# Editing a minibinder against peptide deformylase

How can a small helical protein match a surface where charged side chains, nonpolar patches and exposed backbone groups lie close together? Covering nonpolar surface is generally favorable, but a polar group cut off from water needs a new partner. The target here is peptide deformylase from a marine sediment metagenome, and the binder has 63 residues, forming three helices and a C-terminal tail.

Target sequence: MFGDPVLREKSSSVKKVDNKTIKLIEDLEDTMRAASGVGIAANQIGVLKRVAVVDTGDGLIELINPKIIKKEGEIEQQEGCLSFYSLSCTIKRAEKISIITKNSKGKKVKINAEGLLARVIQHEIDHLNGVLIIDHASNEDRRKILLEMNELRKQYQEVKI

Starting binder sequence: MSEAERVISYIEEKSKNASPELKEKLELQKKVVSKGYEAALPLLFFTFLIMLKNGGKIFKFIQ

Folding the sequences together gives this model.
């Protein structure tokens, strides 16, 4: 939830890819699909493990203990976030990245990503480190986001009562 | 009623005349809610509101 301390916590590494991790991956994919997302990190569903999933149109990518090992280029683009409804921020990210990660089979794999995929992977890794898009935003964008978050939070509170 | 049940009931009420595509999304959300991840409830709620406000169009979001 917006302003929830769990979103600011750094997530813990997965020691072994076991049935609990596989179940988490499945639940993350289900949640991502239900939220019309192209990515989601485990701490966004309240689980403080370094696990995320991404799908920008070419199939699910499983990220377990992902680490960026190379960054190339720099591009500013708008990023909208589910937590920030009508807002997008202009966010600077590496244009291309290489990462090392485990998959649900416990295998270590290298992924080279560019474009939207690179942007989404960097976004999800930020979540695992407790970093939100408002941390990258200009002061103006940050102010707009915080105002909208307050309104959405009020709306949600009214419904859950 | 639980918080989860109240949120889902609200969404169901607002989606009575929704497109088949939006109703399918609602079923996915109900599946996720049944798993008990309470932290996901606001995420699912606001995704639904955005889609409803935009005429039921399904968007892809960076989470």
């Amino acid at each position: 939830m917006f302003g929830d301390p769990v979103l600011r916590e750094k997530s813990s590494s997965v020691k072994k890819v076991d049935n609990k991790t596989i179940k988490l991956i499945e639940d993350l994919e289900d949640t991502m699909r239900a939220a019309s997302g192209v990515g989601i990190a485990a701490n966004q569903i309240g689980v403080l493990k370094r696990v995320a999933v991404v799908d920008t149109g070419d199939g699910l990518i499983e990220l377990i203990n992902p680490k960026i090992i190379k960054k190339e280029g720099e591009i500013e683009q708008q990023e909208g976030c589910l937590s920030f409804y009508s807002l997008s921020c202009t966010i600077k990210r590496a244009e291309k990245i290489s990462i090392i990660t485990k998959n649900s089979k416990g295998k270590k794999v290298k992924i080279n990503a560019e474009g939207l995929l690179a942007r989404v992977i960097q976004h999800e890794i930020d979540h695992l480190n407790g970093v939100l898009i408002i941390d990258h935003a200009s002061n103006e964008d940050r102010r707009k986001i915080l105002l909208e978050m307050n309104e959405l939070r009020k709306q949600y509170q009214e419904v859950k009562i | 009623m639980s918080e989860a049940e109240r949120v889902i009931s609200y969404i169901e009420e607002k989606s009575k005349n929704a497109s088949p595509e939006l109703k399918e999304k609602l079923e996915l959300q109900k599946k996720v809610v049944s798993k008990g991840y309470e932290a996901a409830l606001p995420l699912l709620f606001f995704t639904f509101l955005i889609m409803l406000k935009n005429g039921g169009k399904i968007f892809k979001f960076i989470q």

Every complex described here is a computer model, so the outcomes are predictions, not measurements. Each round edits the incumbent, the best design so far, beginning with the starting binder.

1. What happens when P42W and I62H are made together? Binder P42, in helix 3, rests against target M1 and Y156, while I62 in the tail contacts target V38, R119, V120 and H123. The pair is predicted to be severely damaging. W42 keeps both partners, but H62 only grazes target V38. Losing the tail's nonpolar contacts is a plausible cause, although the bulky tryptophan may share the blame.

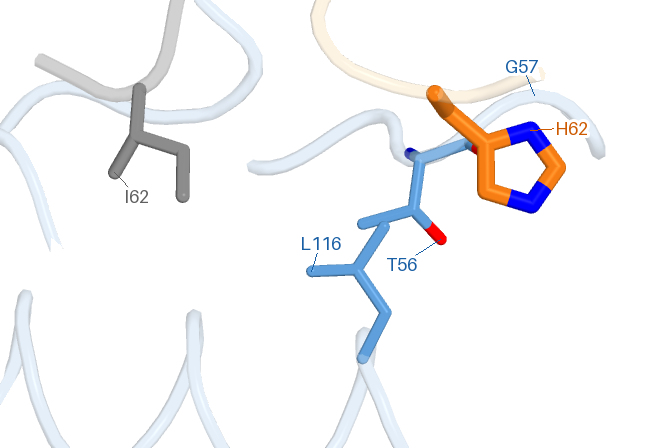
Edit I62H near target T56, G57 and L116, with the old binder laid onto the new pose, the old side chain gray, the new one orange and target residues blue. Throughout, dashed lines are the polar contacts of just the one model drawn; the text follows the consensus of the predictions, so the two can differ.

2. How does helix 3 respond to A40L with L41M? Binder A40 sits against target I45, and L41 just reaches target Y156. This design comes out far behind in the prediction. L40 adds target T31 and M41 settles against Y156, but binder K31 loses its salt bridge to target D30, and binder R6 its packing against target K160. The new side chains may nudge the helices out of place.

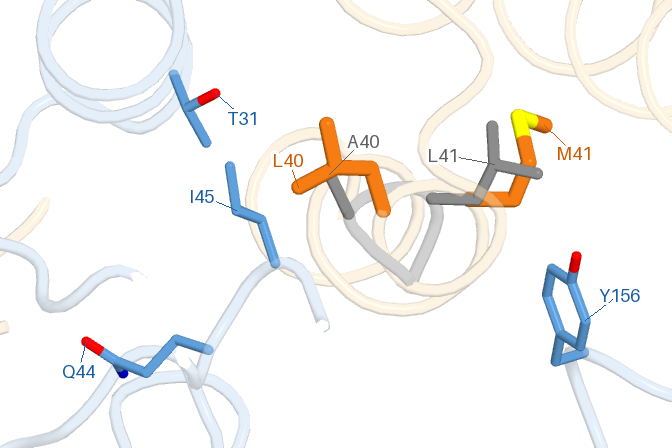
Edits A40L and L41M with target T31, Q44, I45 and Y156.

3. What does A39G do, removing a helix 3 methyl group that lies against target I45? The edit is predicted to be tolerated, with no clear gain, so the incumbent stays. G39 makes only faint contact with target Q44, I45 and G46. In this design, the rest of the interface apparently holds without the methyl group.

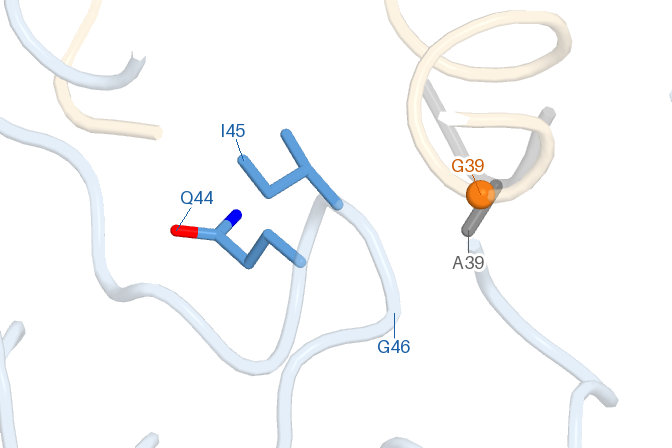
Edit A39G beside target Q44, I45 and G46.

4. What is the effect of I62F, where the tail's isoleucine meets target V38, R119, V120 and H123? The variant comes out about level in the prediction and is not kept. F62 retains target V38 and V120 and trades the other partners for E79 and L116. One set of largely nonpolar contacts seems to substitute for another.

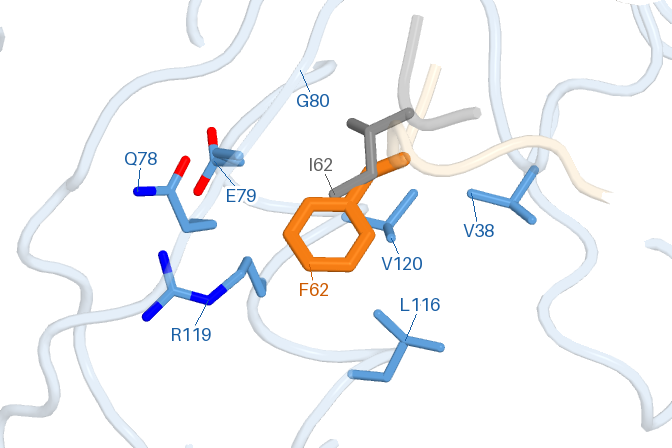
Edit I62F among target V38, E79, L116, R119 and V120.

5. How does P42A fare, replacing the helix 3 proline that touches target M1 and Y156? The predicted effect is negative. A42 touches the same residues, while the salt bridge from binder K31 to target D30 disappears. Alanine usually suits a helix better, but proline may set a useful local shape here; the contacts at this position do not explain the result.

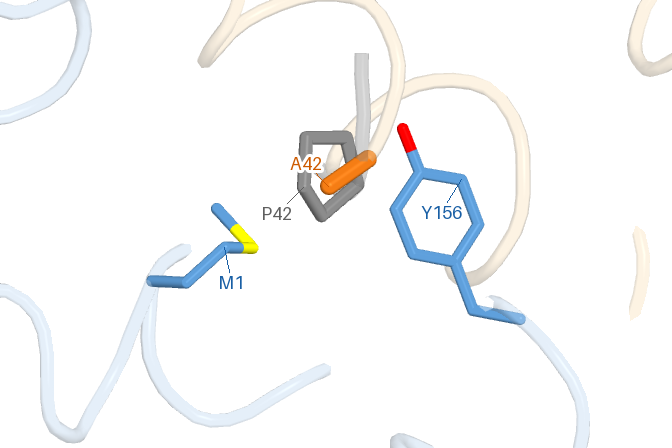
Edit P42A with target M1 and Y156.

6. What follows from combining Y10L and L44F? Binder Y10, in helix 1, leans on target V159, and L44, in helix 3, covers target A34 and A35. Together the edits are predicted to impair binding. Both positions keep their partners, and F44 also reaches target T31. The contacts offer no clear reason, and neither edit can be blamed alone.

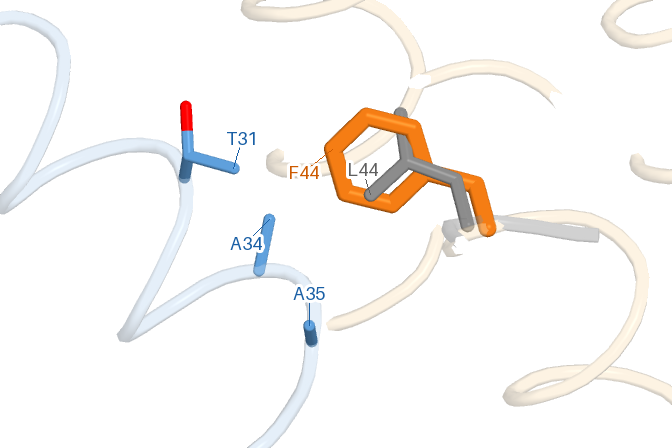
Edit L44F facing target T31, A34 and A35.

7. What about A39F with Q63L? Binder A39 contacts target I45, and the terminal Q63 uses its backbone to hydrogen-bond with target Q44, H123 and H127. The combination is computed to be unfavorable. F39 spreads across target D4, V6, I45 and G46. L63 lies against target E79, V120 and H123 and bonds to the backbone of G80 and L82, while binder I62 leaves target R119 and V120. The ring at 39 may be too bulky, though its effect is not isolated.

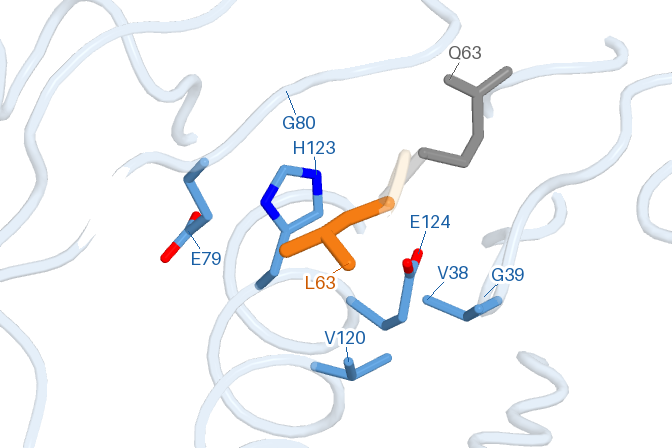
Edit Q63L near target E79, G80, V120 and H123.

8. How do Q29I and Q63I compare with the two glutamines? Binder Q29, in helix 2, touches target A34 and hydrogen-bonds to its backbone; Q63 has its backbone bonds to target Q44, H123 and H127. The pair comes out ahead in the prediction and becomes the incumbent. I29 only brushes A34, whereas I63 nestles against target E79, V120 and H123 and makes backbone bonds with G80 and L82. The reseated tail could contribute, but round 7 has a similar arrangement, and either edit might be responsible.

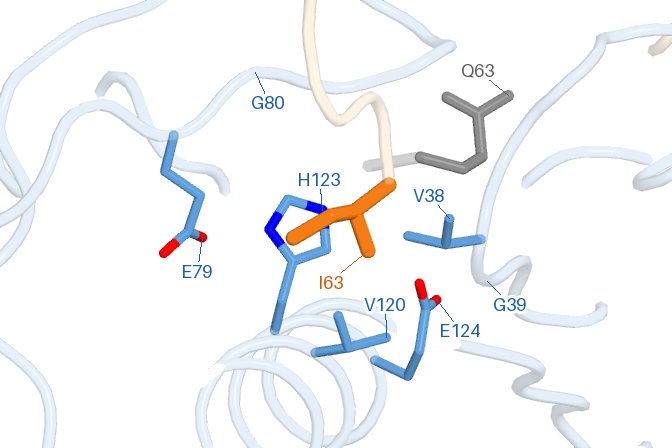
Edit Q63I near target V38, E79, G80, V120 and H123.

9. What happens when the tail now receives I62F and I63L? In this incumbent, I62 contacts target C81, L82 and S86 and pairs with the backbone of V38, while I63 sits as just described. These edits are predicted to improve binding, and both are carried forward. F62 keeps the backbone bond and meets target L82 and Y85; L63 adds target R119 and a backbone bond to H123, giving up the one to L82. Since I62F alone is neutral in round 4, the gain may come from leucine or from how the neighbors fit together.

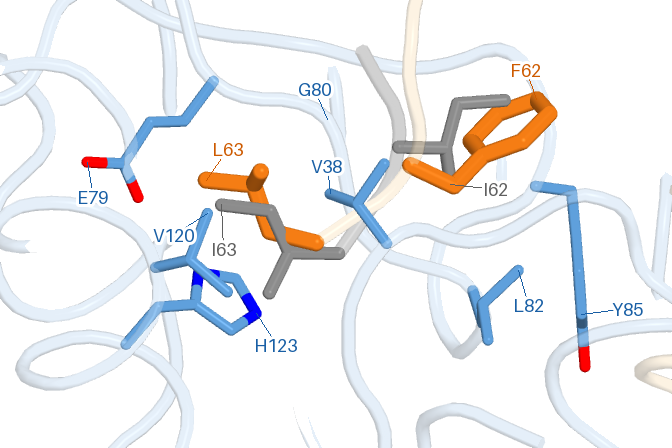
Edits I62F and I63L with target V38, E79, L82, Y85, V120 and H123.

10. What does A39G do in this incumbent, where the alanine still rests on target I45? The predicted effect is strongly negative. G39 scarcely reaches I45, and contacts shift elsewhere: binder K25 loses its hydrogen bond to the backbone of target R33, and binder V32 leaves target T31. Glycine removes packing surface and loosens helices, which this design may absorb less easily than the one in round 3.

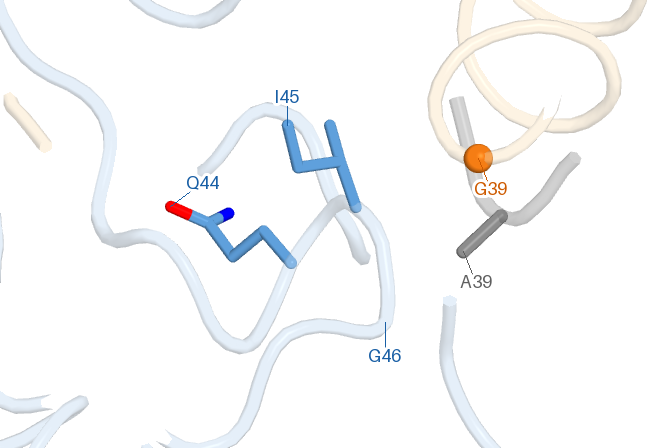
Edit A39G next to target Q44, I45 and G46.

11. How does Y37E affect the loop before helix 3? The tyrosine hydrogen-bonds to target D27 and lies across D27, I45 and V47. The edit is predicted to impair binding greatly. E37 gains a salt bridge to target K23, but abandons the nonpolar contacts and places its negative charge near D27. Lost packing and repulsion probably outweigh the new ion pair.

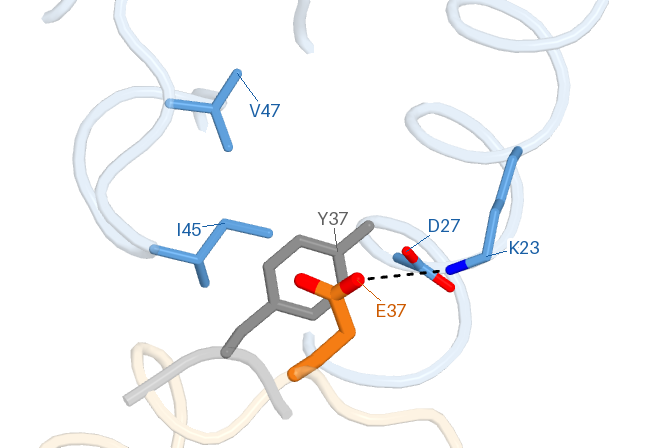
Edit Y37E with target K23, D27, I45 and V47.

12. What comes of ending the chain with L63P? The leucine contacts target E79, R119, V120 and H123, and its backbone bonds to G80 and H123. Proline comes out behind in the prediction, keeping only the bond to H123. Its ring restricts the backbone and removes the amide hydrogen, which likely limits how the tail can pair with the target.

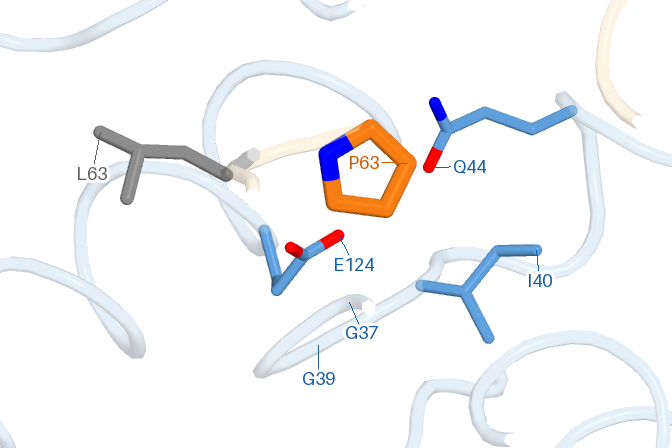
Edit L63P, with the old binder laid onto the new pose, near target G37, G39, I40, Q44 and E124.

13. And what of L63S, replacing that same leucine beside target E79, R119, V120 and H123? Serine is predicted to be tolerated, about level with the incumbent, which keeps its leucine. S63 moves against target G39 and I40, hydrogen-bonds to Q44 and E124, and pairs with the backbone of L82. New polar bonds appear to compensate for the lost nonpolar contact.

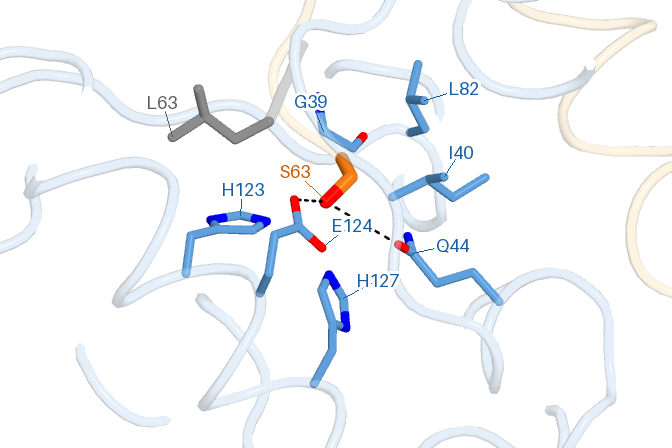
Edit L63S among target G39, I40, Q44, L82 and E124.

14. What is the result of K31Q in helix 2, where the lysine now makes only glancing contact with target D30? The edit is computed to be highly unfavorable. Q31 has no lasting target contact, binder V32 loses target T31, and binder E3 loses target Y156. The positive charge may help position the helix near acidic target D27 and D30, though so faint a contact hardly explains the size of the effect.

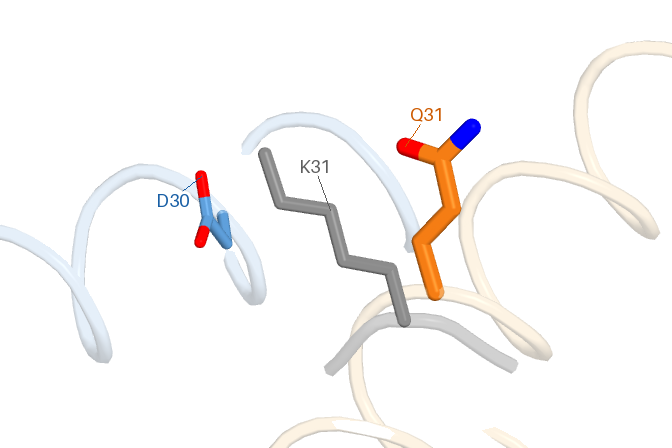
Edit K31Q near target D30.

15. How do F46Y and F62M fare together? Binder F46, in helix 3, touches target Y85, L152 and Y156, and F62 touches target L82 and Y85. The pair is predicted to be damaging. Y46 exchanges target Y85 for M1, while M62 keeps the backbone bond to target V38 and contacts G80, C81 and Y85. A hydroxyl in nonpolar surroundings or a more flexible side chain at 62 could each carry a cost.

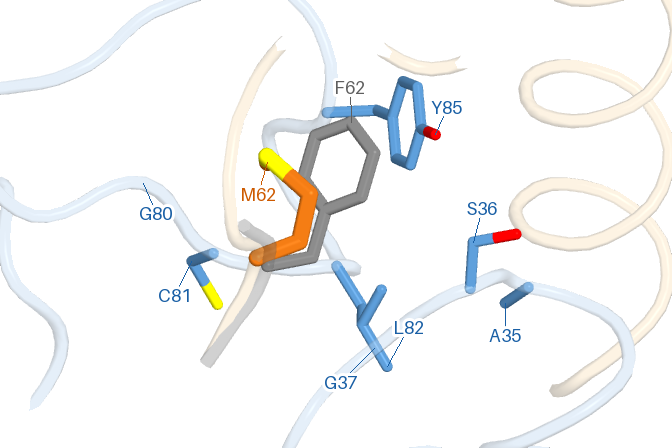
Edit F62M with target G80, C81, L82 and Y85.

16. What does E38N do at the start of helix 3, where the glutamate has no consistent partner on the target? It is predicted to be advantageous and joins the incumbent. N38 has no such partner either, but binder T47 gains a hydrogen bond to the backbone of target A35, and binder M51 and F59 engage target S36. The effect is presumably indirect, perhaps through removing a charge or altering how the helix begins.

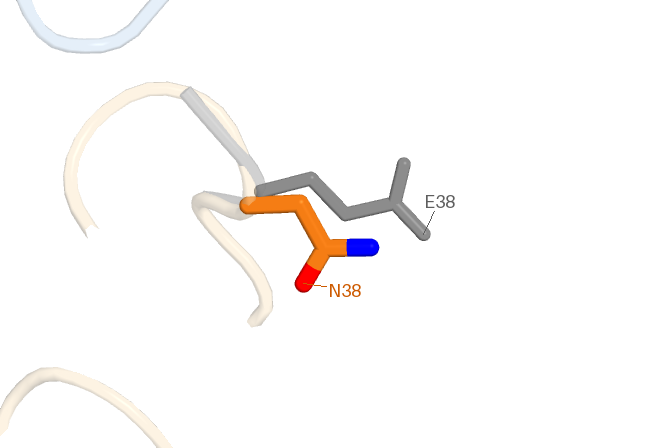
Edit E38N, with no target residue close enough to be drawn.

17. What happens with Y37N and I50R? Binder Y37 bonds to target D27 and covers I45 and V47, while I50, in helix 3, skims target L82 and F84. The variant comes out behind in the prediction. The binder shifts on the target, R50 meets target Y85, and N37 retains only light contact with target D27 and I45. Losing the aromatic ring is a likely cost, in keeping with round 11, although arginine may contribute.

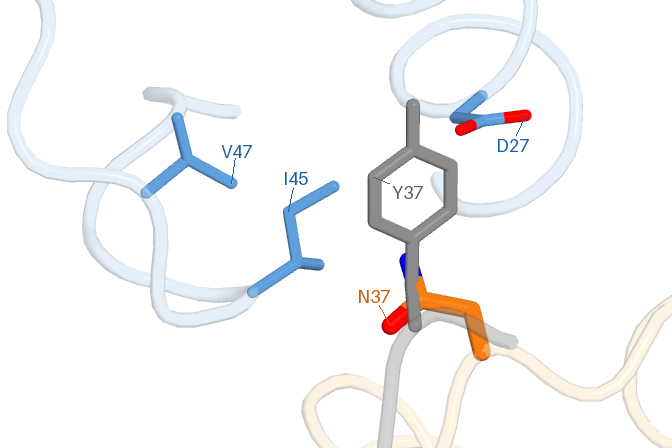
Edit Y37N beside target D27, I45 and V47.

The best design overall is the incumbent from round 16, which comes out far ahead of the starting binder in the prediction and has a confidently modeled interface. Relative to the start, it carries Q29I, E38N, I62F and Q63L.

Final binder sequence: MSEAERVISYIEEKSKNASPELKEKLELIKKVVSKGYNAALPLLFFTFLIMLKNGGKIFKFFL

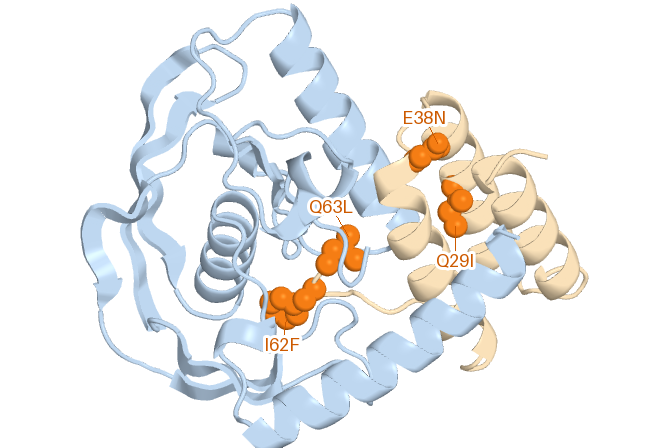
The whole final complex, with the target pale blue, the binder pale orange and the side chains that differ from the start as orange spheres.

What, then, does this target want from a binder? The predictions favor a tail that pairs with the target's backbone at S36, V38 and L82 and ends in phenylalanine and leucine. In the final model, binder F62 lies against target E79, L116, R119, V120 and H123, while L63 has moved to target A35, G37 and I40. Position 62 suits a large nonpolar side chain, and position 63 also accepts a hydrogen-bonding serine.

Elsewhere, the predictions favor tyrosine at binder position 37, small alanines at 39 and 40 against target I45, and lysine at 31 near the acidic target D27 and D30, with which binder K35 forms salt bridges. Binder P42 and the aromatic F45 and F46 cover target Y156, binder I29 and L44 rest on target A34, and asparagine is preferred to glutamate at binder position 38.

Single edits argue against glutamate at binder position 37, glutamine at 31, alanine at 42, proline at 63 and, depending on the rest of the design, glycine at 39. Paired edits warn less directly against extra bulk at 39, 40, 42 and 44, tyrosine at 46, and histidine or methionine at 62.